# Reshaping an antibody against a Helicobacter HP0268 domain

The surface covered by this antibody Fv combined a hydrophobic patch, formed largely by a helix and neighbouring strands, with a loop bearing charged and polar side chains. It belonged to an HP0268 domain-containing protein from Helicobacter.

Target sequence: MDIKLAREHINQKPVKIAIKKLEEMLEAKKTDIFYCDKENSHKEITNLIEYFAKKGKHAYCREVRYGLDEGDYMYEIHIM

Starting design: VH: EVQLQESGPSLVKPSQTLSLTCSVTGDSELQGKDNWIRKFPGNKLEYMGYINYFGSTNYNPSLESRISITRDTSKNQYYLQLNSVTTEDTATYFCARTYLATLITYWGQGTTLTVSS VL: QAVVTQESALTTSPGETVTLTCRSSTGAVTTSHHANWVQEKPDHLFTGLIGGTSNRAPGVPARFSGSLIGDKAALTITGAQTEDEAIYFCALWYSNLWVFGGGTKLTVL

Predicted complex (target, then binder):
Amino acid sequence: MDIKLAREHINQKPVKIAIKKLEEMLEAKKTDIFYCDKENSHKEITNLIEYFAKKGKHAYCREVRYGLDEGDYMYEIHIM
Amino acid sequence: EVQLQESGPSLVKPSQTLSLTCSVTGDSELQGKDNWIRKFPGNKLEYMGYINYFGSTNYNPSLESRISITRDTSKNQYYLQLNSVTTEDTATYFCARTYLATLITYWGQGTTLTVSS
Amino acid sequence: QAVVTQESALTTSPGETVTLTCRSSTGAVTTSHHANWVQEKPDHLFTGLIGGTSNRAPGVPARFSGSLIGDKAALTITGAQTEDEAIYFCALWYSNLWVFGGGTKLTVL
Repeated sequence: MDIKLAREHINQKPVKIAIKKLEEMLEAKKTDIFYCDKENSHKEITNLIEYFAKKGKHAYCREVRYGLDEGDYMYEIHIM
Repeated sequence: EVQLQESGPSLVKPSQTLSLTCSVTGDSELQGKDNWIRKFPGNKLEYMGYINYFGSTNYNPSLESRISITRDTSKNQYYLQLNSVTTEDTATYFCARTYLATLITYWGQGTTLTVSS
Repeated sequence: QAVVTQESALTTSPGETVTLTCRSSTGAVTTSHHANWVQEKPDHLFTGLIGGTSNRAPGVPARFSGSLIGDKAALTITGAQTEDEAIYFCALWYSNLWVFGGGTKLTVL
């Protein structure tokens, strides 16, 4: 089950990663905030939230803007 | 609060390798770029390169033959190596970390390196 | 090689609005350049203010705003304060490299 991490630059494609691998990276770096690309569907974001819920964690999601254009947003995910 | 601290020697001889460490604390975000930037005498800034959260690197082409940026995620550290230094490499060296993908927000205090015989 | 050009110095007064500009030698500055504005205070105290043209970093006061004006990136300080006296650098992204401008010394009298 995959998720698209936020693109690093406007002209790049988002990086797709397995949620299990993402979890391993979060644990290794001891971090609890990450950013998902705008191209993730509602279903993909819901799957991400449910993945962490099955592990007893709450994934809080909000849109954050980072530029002037309507499409200059991403999803900020905070795992609690 | 994200804090960055550079460490390493203050003096290196010509033709040797400069090695610096950036220690990061208070960072709760996975993504971002871990950057090295230097400020020359005369107040000119030069971007040197980055390593990202996957371990991929990108270097200023003018330095590409001499530069290496590496990391140790378990220590929350990343490193600069610059080979074959000359007096023109005398500068204050900063580590800096992005907020979101494109904001160079968090800077270390800088460490001054002199290249001299 | 791209060259990023800024005013060398500007003077303003407390309460005034001042705009700093950032020009690219390669043509118009666009959102793809992800313009950054970084403040330097003594001694080597660097703080990122704006990136992605207009996105304020956490904790940056609302009086700082970023935009594109004509062919340039711009940093506007609306209601300048004495503590805003600093050197301001812009940086532009060129596909794979940040290039810094020469910095603008802002004096607030």

All structures and effects on binding described here came from computation, not experiment. Each variant was made from the template, the best design up to that point, and compared with it. Numbering is sequential along each chain. Antibody residues are marked VH or VL, and unmarked residues belong to the target.

## VH F54Y

The swap VH F54Y was predicted to impair binding severely. In CDR-H2, VH Phe54 had rested against Leu5, Val15, Ile17 and Met25, whereas tyrosine reached only Val15 and Met25. Its added hydroxyl was probably a poor match for this nonpolar patch.

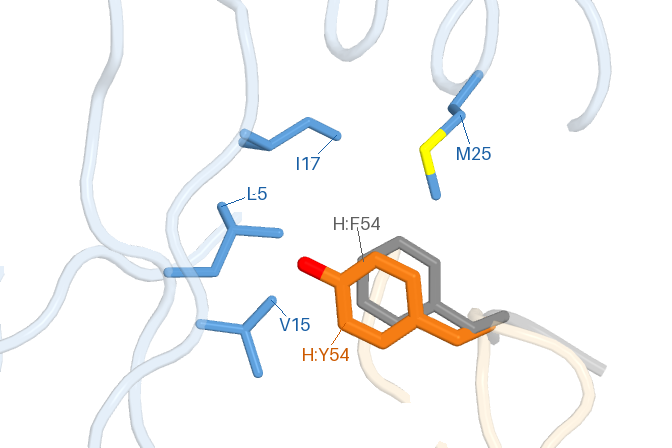
VH F54Y, with the old side chain in gray, the new in orange, and target Leu5, Val15, Ile17 and Met25 in blue. Throughout, dashed lines are the polar contacts of just the one model drawn; the text goes by what most predictions agree on, which may be fewer bonds.

## VH L30G and VL G51R

With VH L30G and VL G51R, the antibody was far less likely to bind, by the model, and could not be placed reliably. VH Leu30 in CDR-H1 had nestled against Met25, Leu26 and Phe34, while framework VL Gly51 had no lasting contact. Losing the leucine's hydrophobic bulk was a plausible cause, though the arginine may have contributed.

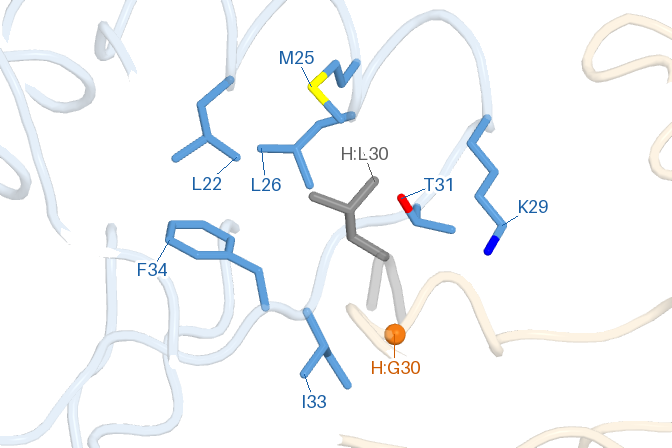
VH L30G, overlaid on the template's pose, near Met25, Leu26 and Phe34.

## VH R97S and VL S32E

Pairing VH R97S with VL S32E was predicted to impair binding. The serine removed a CDR-H3 positive charge close to Lys29, and the CDR-L1 glutamate lay against Ile10 where serine had only grazed Asn11. However, VH Ser28 traded its backbone hydrogen bonds with Asp32 and Ile33 for one to Thr31, and VH Phe54 lost Ile17. These shifts may have outweighed any relief of repulsion.

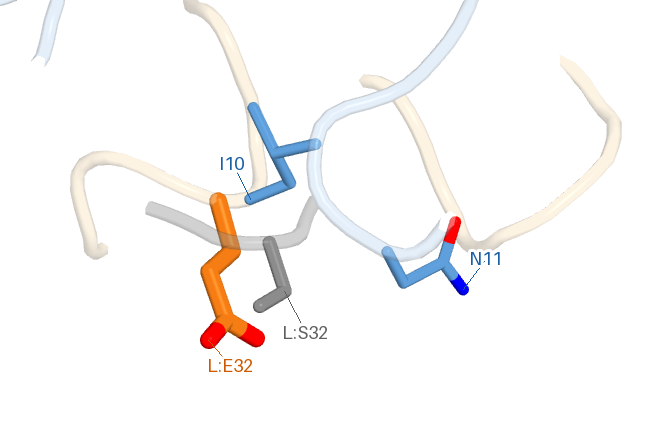
VL S32E beside Ile10 and Asn11.

## VH L30S and L100S

A variant carrying VH L30S and L100S was much less likely to bind, by the model, and had no dependable pose. Small, polar serines presumably could not replace the packing of VH Leu30 against the helix or of VH Leu100, in CDR-H3, against Tyr35.

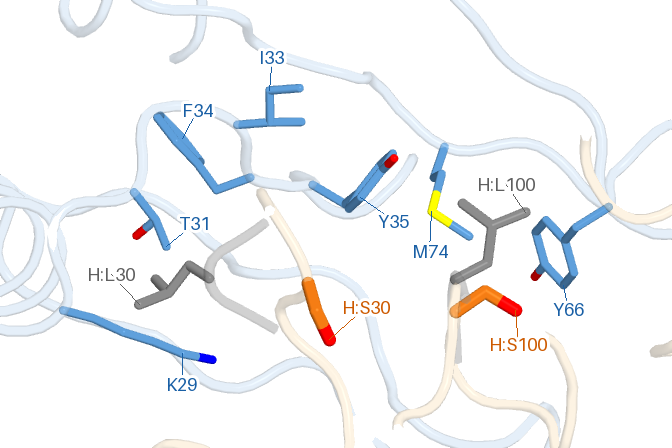
VH L30S and L100S, overlaid on the template's pose, near Ile33, Phe34 and Tyr35.

## VH S28K, Y53W, R97T and L100R

Together, VH S28K, Y53W, R97T and L100R were predicted to impair binding greatly, leaving the complex uncertain. Although the charge near Lys29 was removed, new positive charges replaced residues lying against Ile33 and Tyr35, and a larger ring replaced VH Tyr53 beside Leu5 and Met25. No single swap could be blamed.

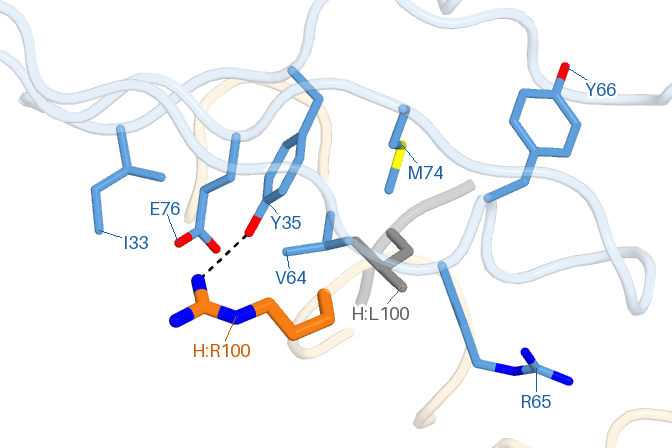
VH L100R with Ile33, Tyr35, Tyr66 and Met74.

## VH S28R and Q31W

By the model, VH S28R with Q31W made binding far less likely, and no reliable pose emerged. In the template, VH Ser28 paired with the backbone of Asp32 and Ile33, and VH Gln31 hydrogen-bonded to the backbone of Tyr35. Bulkier side chains may have prevented CDR-H1 from approaching this strand.

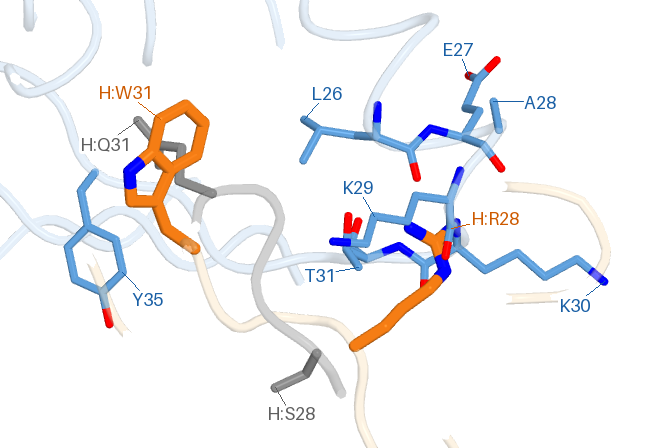
VH S28R and Q31W, overlaid on the template's pose, near Lys29, Thr31 and Tyr35.

## VH K33Q and VL N55Q

The swaps VH K33Q and VL N55Q were predicted to impair binding sharply, with the antibody's position left unresolved. VH Lys33 had lain against Glu8 and hydrogen-bonded to His9, while VL Asn55 in CDR-L2 touched Tyr66. Removing a positive charge beside Glu8 may have hurt, but that effect was not isolated.

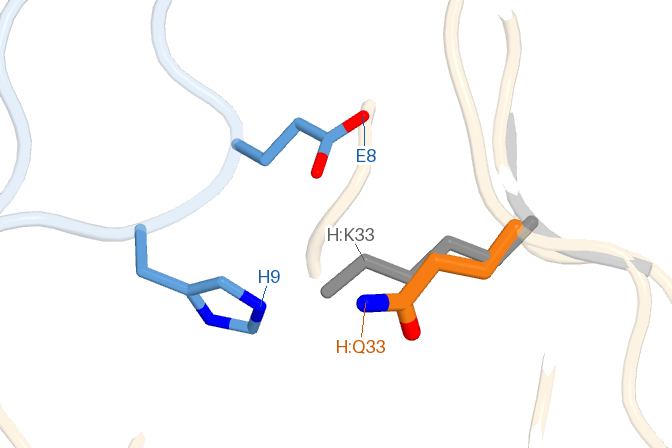
VH K33Q, overlaid on the template's pose, beside Glu8 and His9.

## VH E29S

VH E29S left predicted binding essentially unchanged. Serine gave up the glutamate's packing and hydrogen bond with Tyr35, but still touched Ile33 and formed backbone hydrogen bonds to Lys29 and Thr31. The exchange apparently balanced out, and the starting design remained the template.

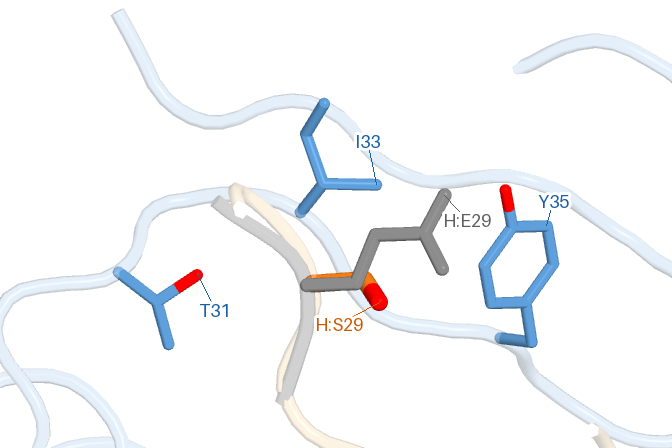
VH E29S among Thr31, Ile33 and Tyr35.

## VH L103K

VH L103K was predicted to improve binding. This CDR-H3 leucine had made no persistent contact, and the lysine only brushed Glu8, though opposite charges can attract without close packing. Elsewhere, VH Ala101 gained contact with Tyr35, and VH Lys33 stopped packing against Glu8. Attraction to the glutamate was a reasonable explanation for the gain, and the variant became the template.

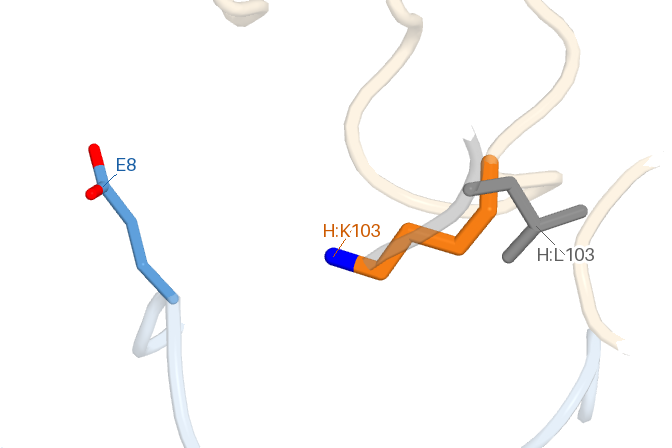
VH L103K near Glu8.

## VH S28E and L30D

Introducing VH S28E and L30D made the antibody far less likely to bind, by the model, which found no convincing pose. Both original residues had paired with the target's backbone at Ile33. Aspartate would also bring a charge against Met25, Leu26 and Phe34, where shedding its water would probably be costly.

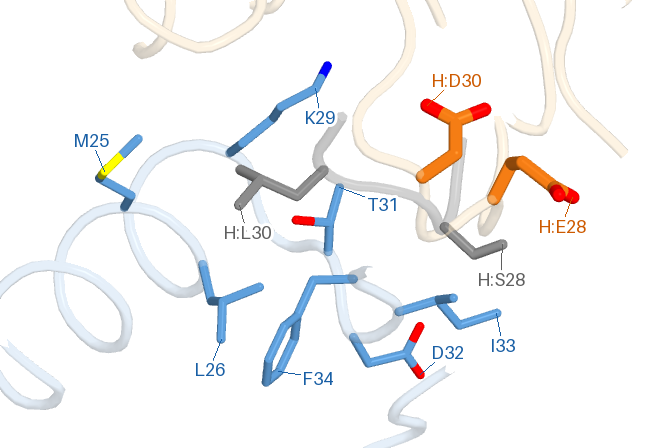
VH S28E and L30D, overlaid on the template's pose, near Met25, Leu26, Asp32 and Phe34.

## VH Y53M and F54L

Combining VH Y53M and F54L was predicted to impair binding severely. Methionine kept the tyrosine's contacts with Leu5 and Met25, but leucine lost Leu5 and Val15, retaining only Met25. VH Ser28 also lost its backbone pairing. Removing both aromatic rings may have left the hydrophobic patch poorly covered.

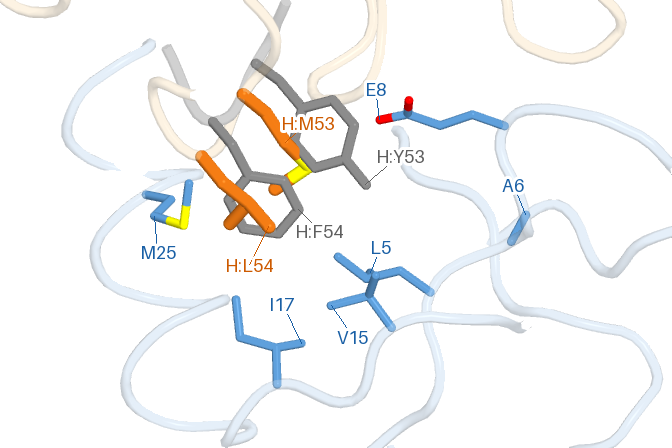
VH Y53M and F54L with Leu5, Val15 and Met25.

## VH N52D and F54L

Combining VH N52D and F54L made binding more likely, by the model, and both swaps entered the template. Aspartate lost the asparagine's hydrogen bond to Glu8, and leucine touched only Val15, so the contacts did not explain the gain. Leucine was evidently acceptable here, which suggested that the preceding variant had suffered from VH Y53M or from the combination.

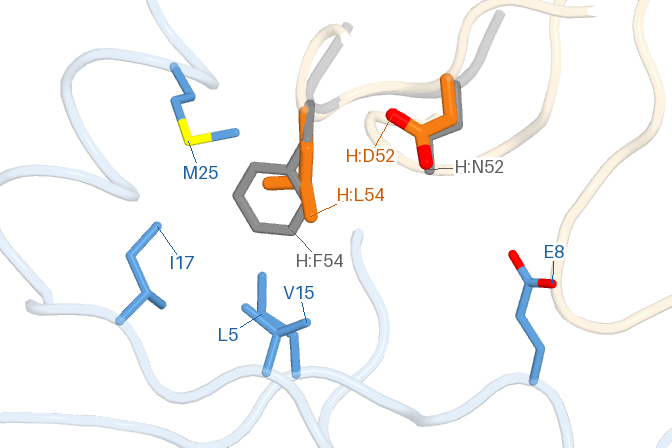
VH N52D and F54L with Leu5, Glu8, Val15 and Met25.

## VH K33R and T98S, VL H33N and W98Y

The set VH K33R and T98S with VL H33N and W98Y was predicted to impair binding. Arginine preserved the lysine's salt bridge with Glu8 and added a hydrogen bond to His9; the other swapped positions had no stable contact before or after. Elsewhere, VH Ala101 lost Tyr35 and VH Thr73 lost Ala28, perhaps reflecting a poorer overall fit.

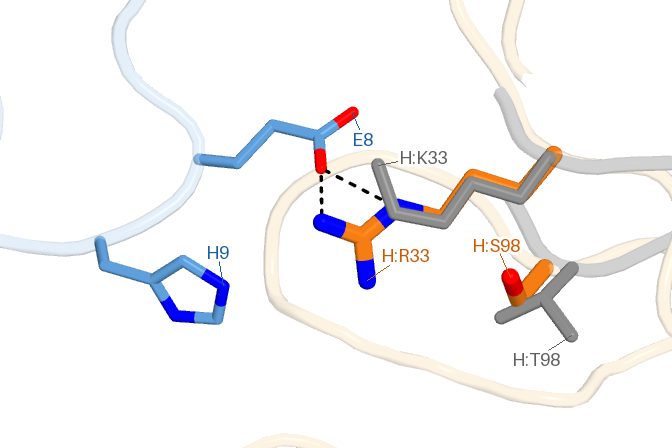
VH K33R and T98S, shown with Glu8 and His9.

## VH L30M, Y53R and T102S, VL N55H

By the model, a variant with VH L30M, Y53R and T102S plus VL N55H was far less likely to bind, and its placement was uncertain. VH Leu30 and VH Tyr53 had both covered Met25, while VH Thr102 and VL Asn55 had engaged Tyr66. Arginine seemed ill suited to the hydrophobic patch, but any of the swaps could have contributed.

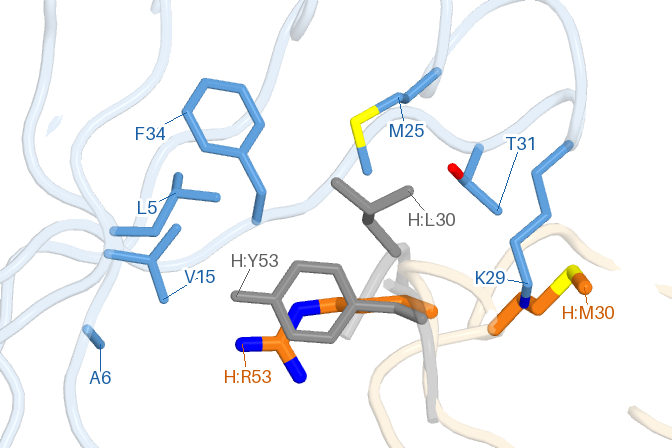
VH L30M and Y53R, overlaid on the template's pose, near Leu5, Met25 and Phe34.

## VH A101P

On its own, VH A101P was predicted to impair binding. Proline touched Tyr35, Tyr66 and Met74 just as alanine had, so local contacts offered no explanation. Its ring may have constrained CDR-H3 unfavourably, and framework VH Thr73 lost contact with Ala28.

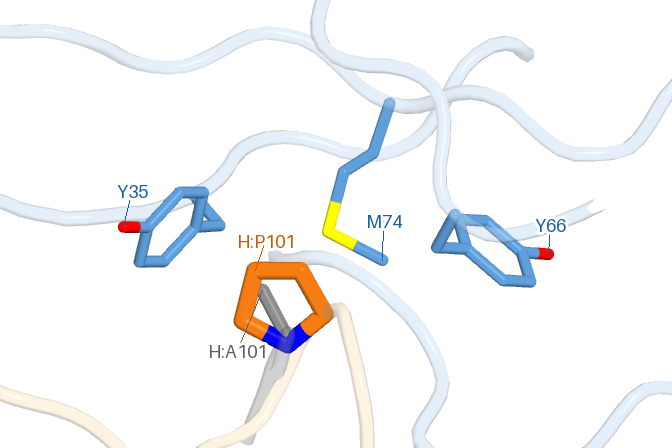
VH A101P against Tyr35, Tyr66 and Met74.

## VH G32Y, D52N and L100I, VL H34E

Together, VH G32Y, D52N and L100I with VL H34E were predicted to improve binding, and all were kept. Where VL His34 had only skimmed Glu8, glutamate lay against His9 and Ile10, hydrogen-bonding to His9 and the Ile10 backbone. Restored VH Asn52 regained its hydrogen bond to Glu8, VH Ile100 touched Glu8 instead of Met74, and VH Tyr32 just reached Lys29, which glycine had not. A closer fit to the polar loop probably outweighed the loss of VH Ser28's backbone pairing, although no swap was tested alone.

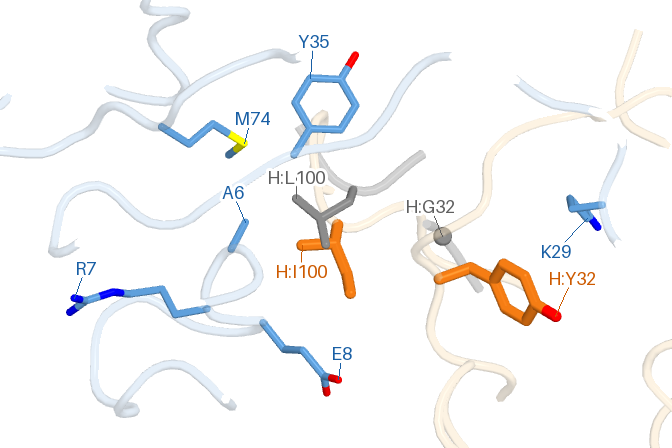
VH G32Y and L100I with Glu8, Lys29 and Met74.

## The resulting design

That last variant was the best overall and, by the model, far more likely to bind than the starting design, with a confidently predicted interface. It carried VH G32Y, F54L, L100I and L103K, and VL H34E.

Final sequences: VH: EVQLQESGPSLVKPSQTLSLTCSVTGDSELQYKDNWIRKFPGNKLEYMGYINYLGSTNYNPSLESRISITRDTSKNQYYLQLNSVTTEDTATYFCARTYIATKITYWGQGTTLTVSS VL: QAVVTQESALTTSPGETVTLTCRSSTGAVTTSHEANWVQEKPDHLFTGLIGGTSNRAPGVPARFSGSLIGDKAALTITGAQTEDEAIYFCALWYSNLWVFGGGTKLTVL

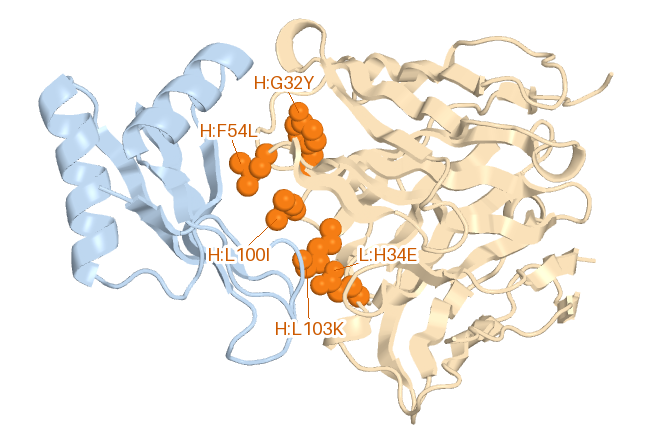
The final complex, with the target in pale blue, the antibody in pale orange, and side chains that differ from the start as orange spheres.

## What this target asked of a binder

The predictions favoured hydrophobic cover for the patch around Met25: VH Leu30 against Met25 and Leu26, VH Tyr53 against Leu5 and Met25, and leucine or phenylalanine at VH position 54. Along the strand, the best design kept a hydrogen bond from VH Gln31 to the Tyr35 backbone and small VH Ala101 against the same residue, whereas VH Glu29 tolerated serine. VH Asp27 formed a salt bridge with Lys29 but was never varied.

At the polar loop, they favoured complementary charges and hydrogen bonds, with VH Lys33, VH Lys103 and VH Asn52 around Glu8, and VL Glu34 at His9 and Ile10. Of these, only VH Lys103 had its benefit isolated, and the asparagine appeared dispensable.

The clearest swaps to avoid were VH F54Y and A101P. Every variant that replaced VH Ser28, VH Leu30, VH Lys33, VH Tyr53 or VH Arg97 was also predicted to impair binding, although each carried other swaps. Overall, the model favoured keeping charge off the hydrophobic patch and placing it where the polar loop offered a partner.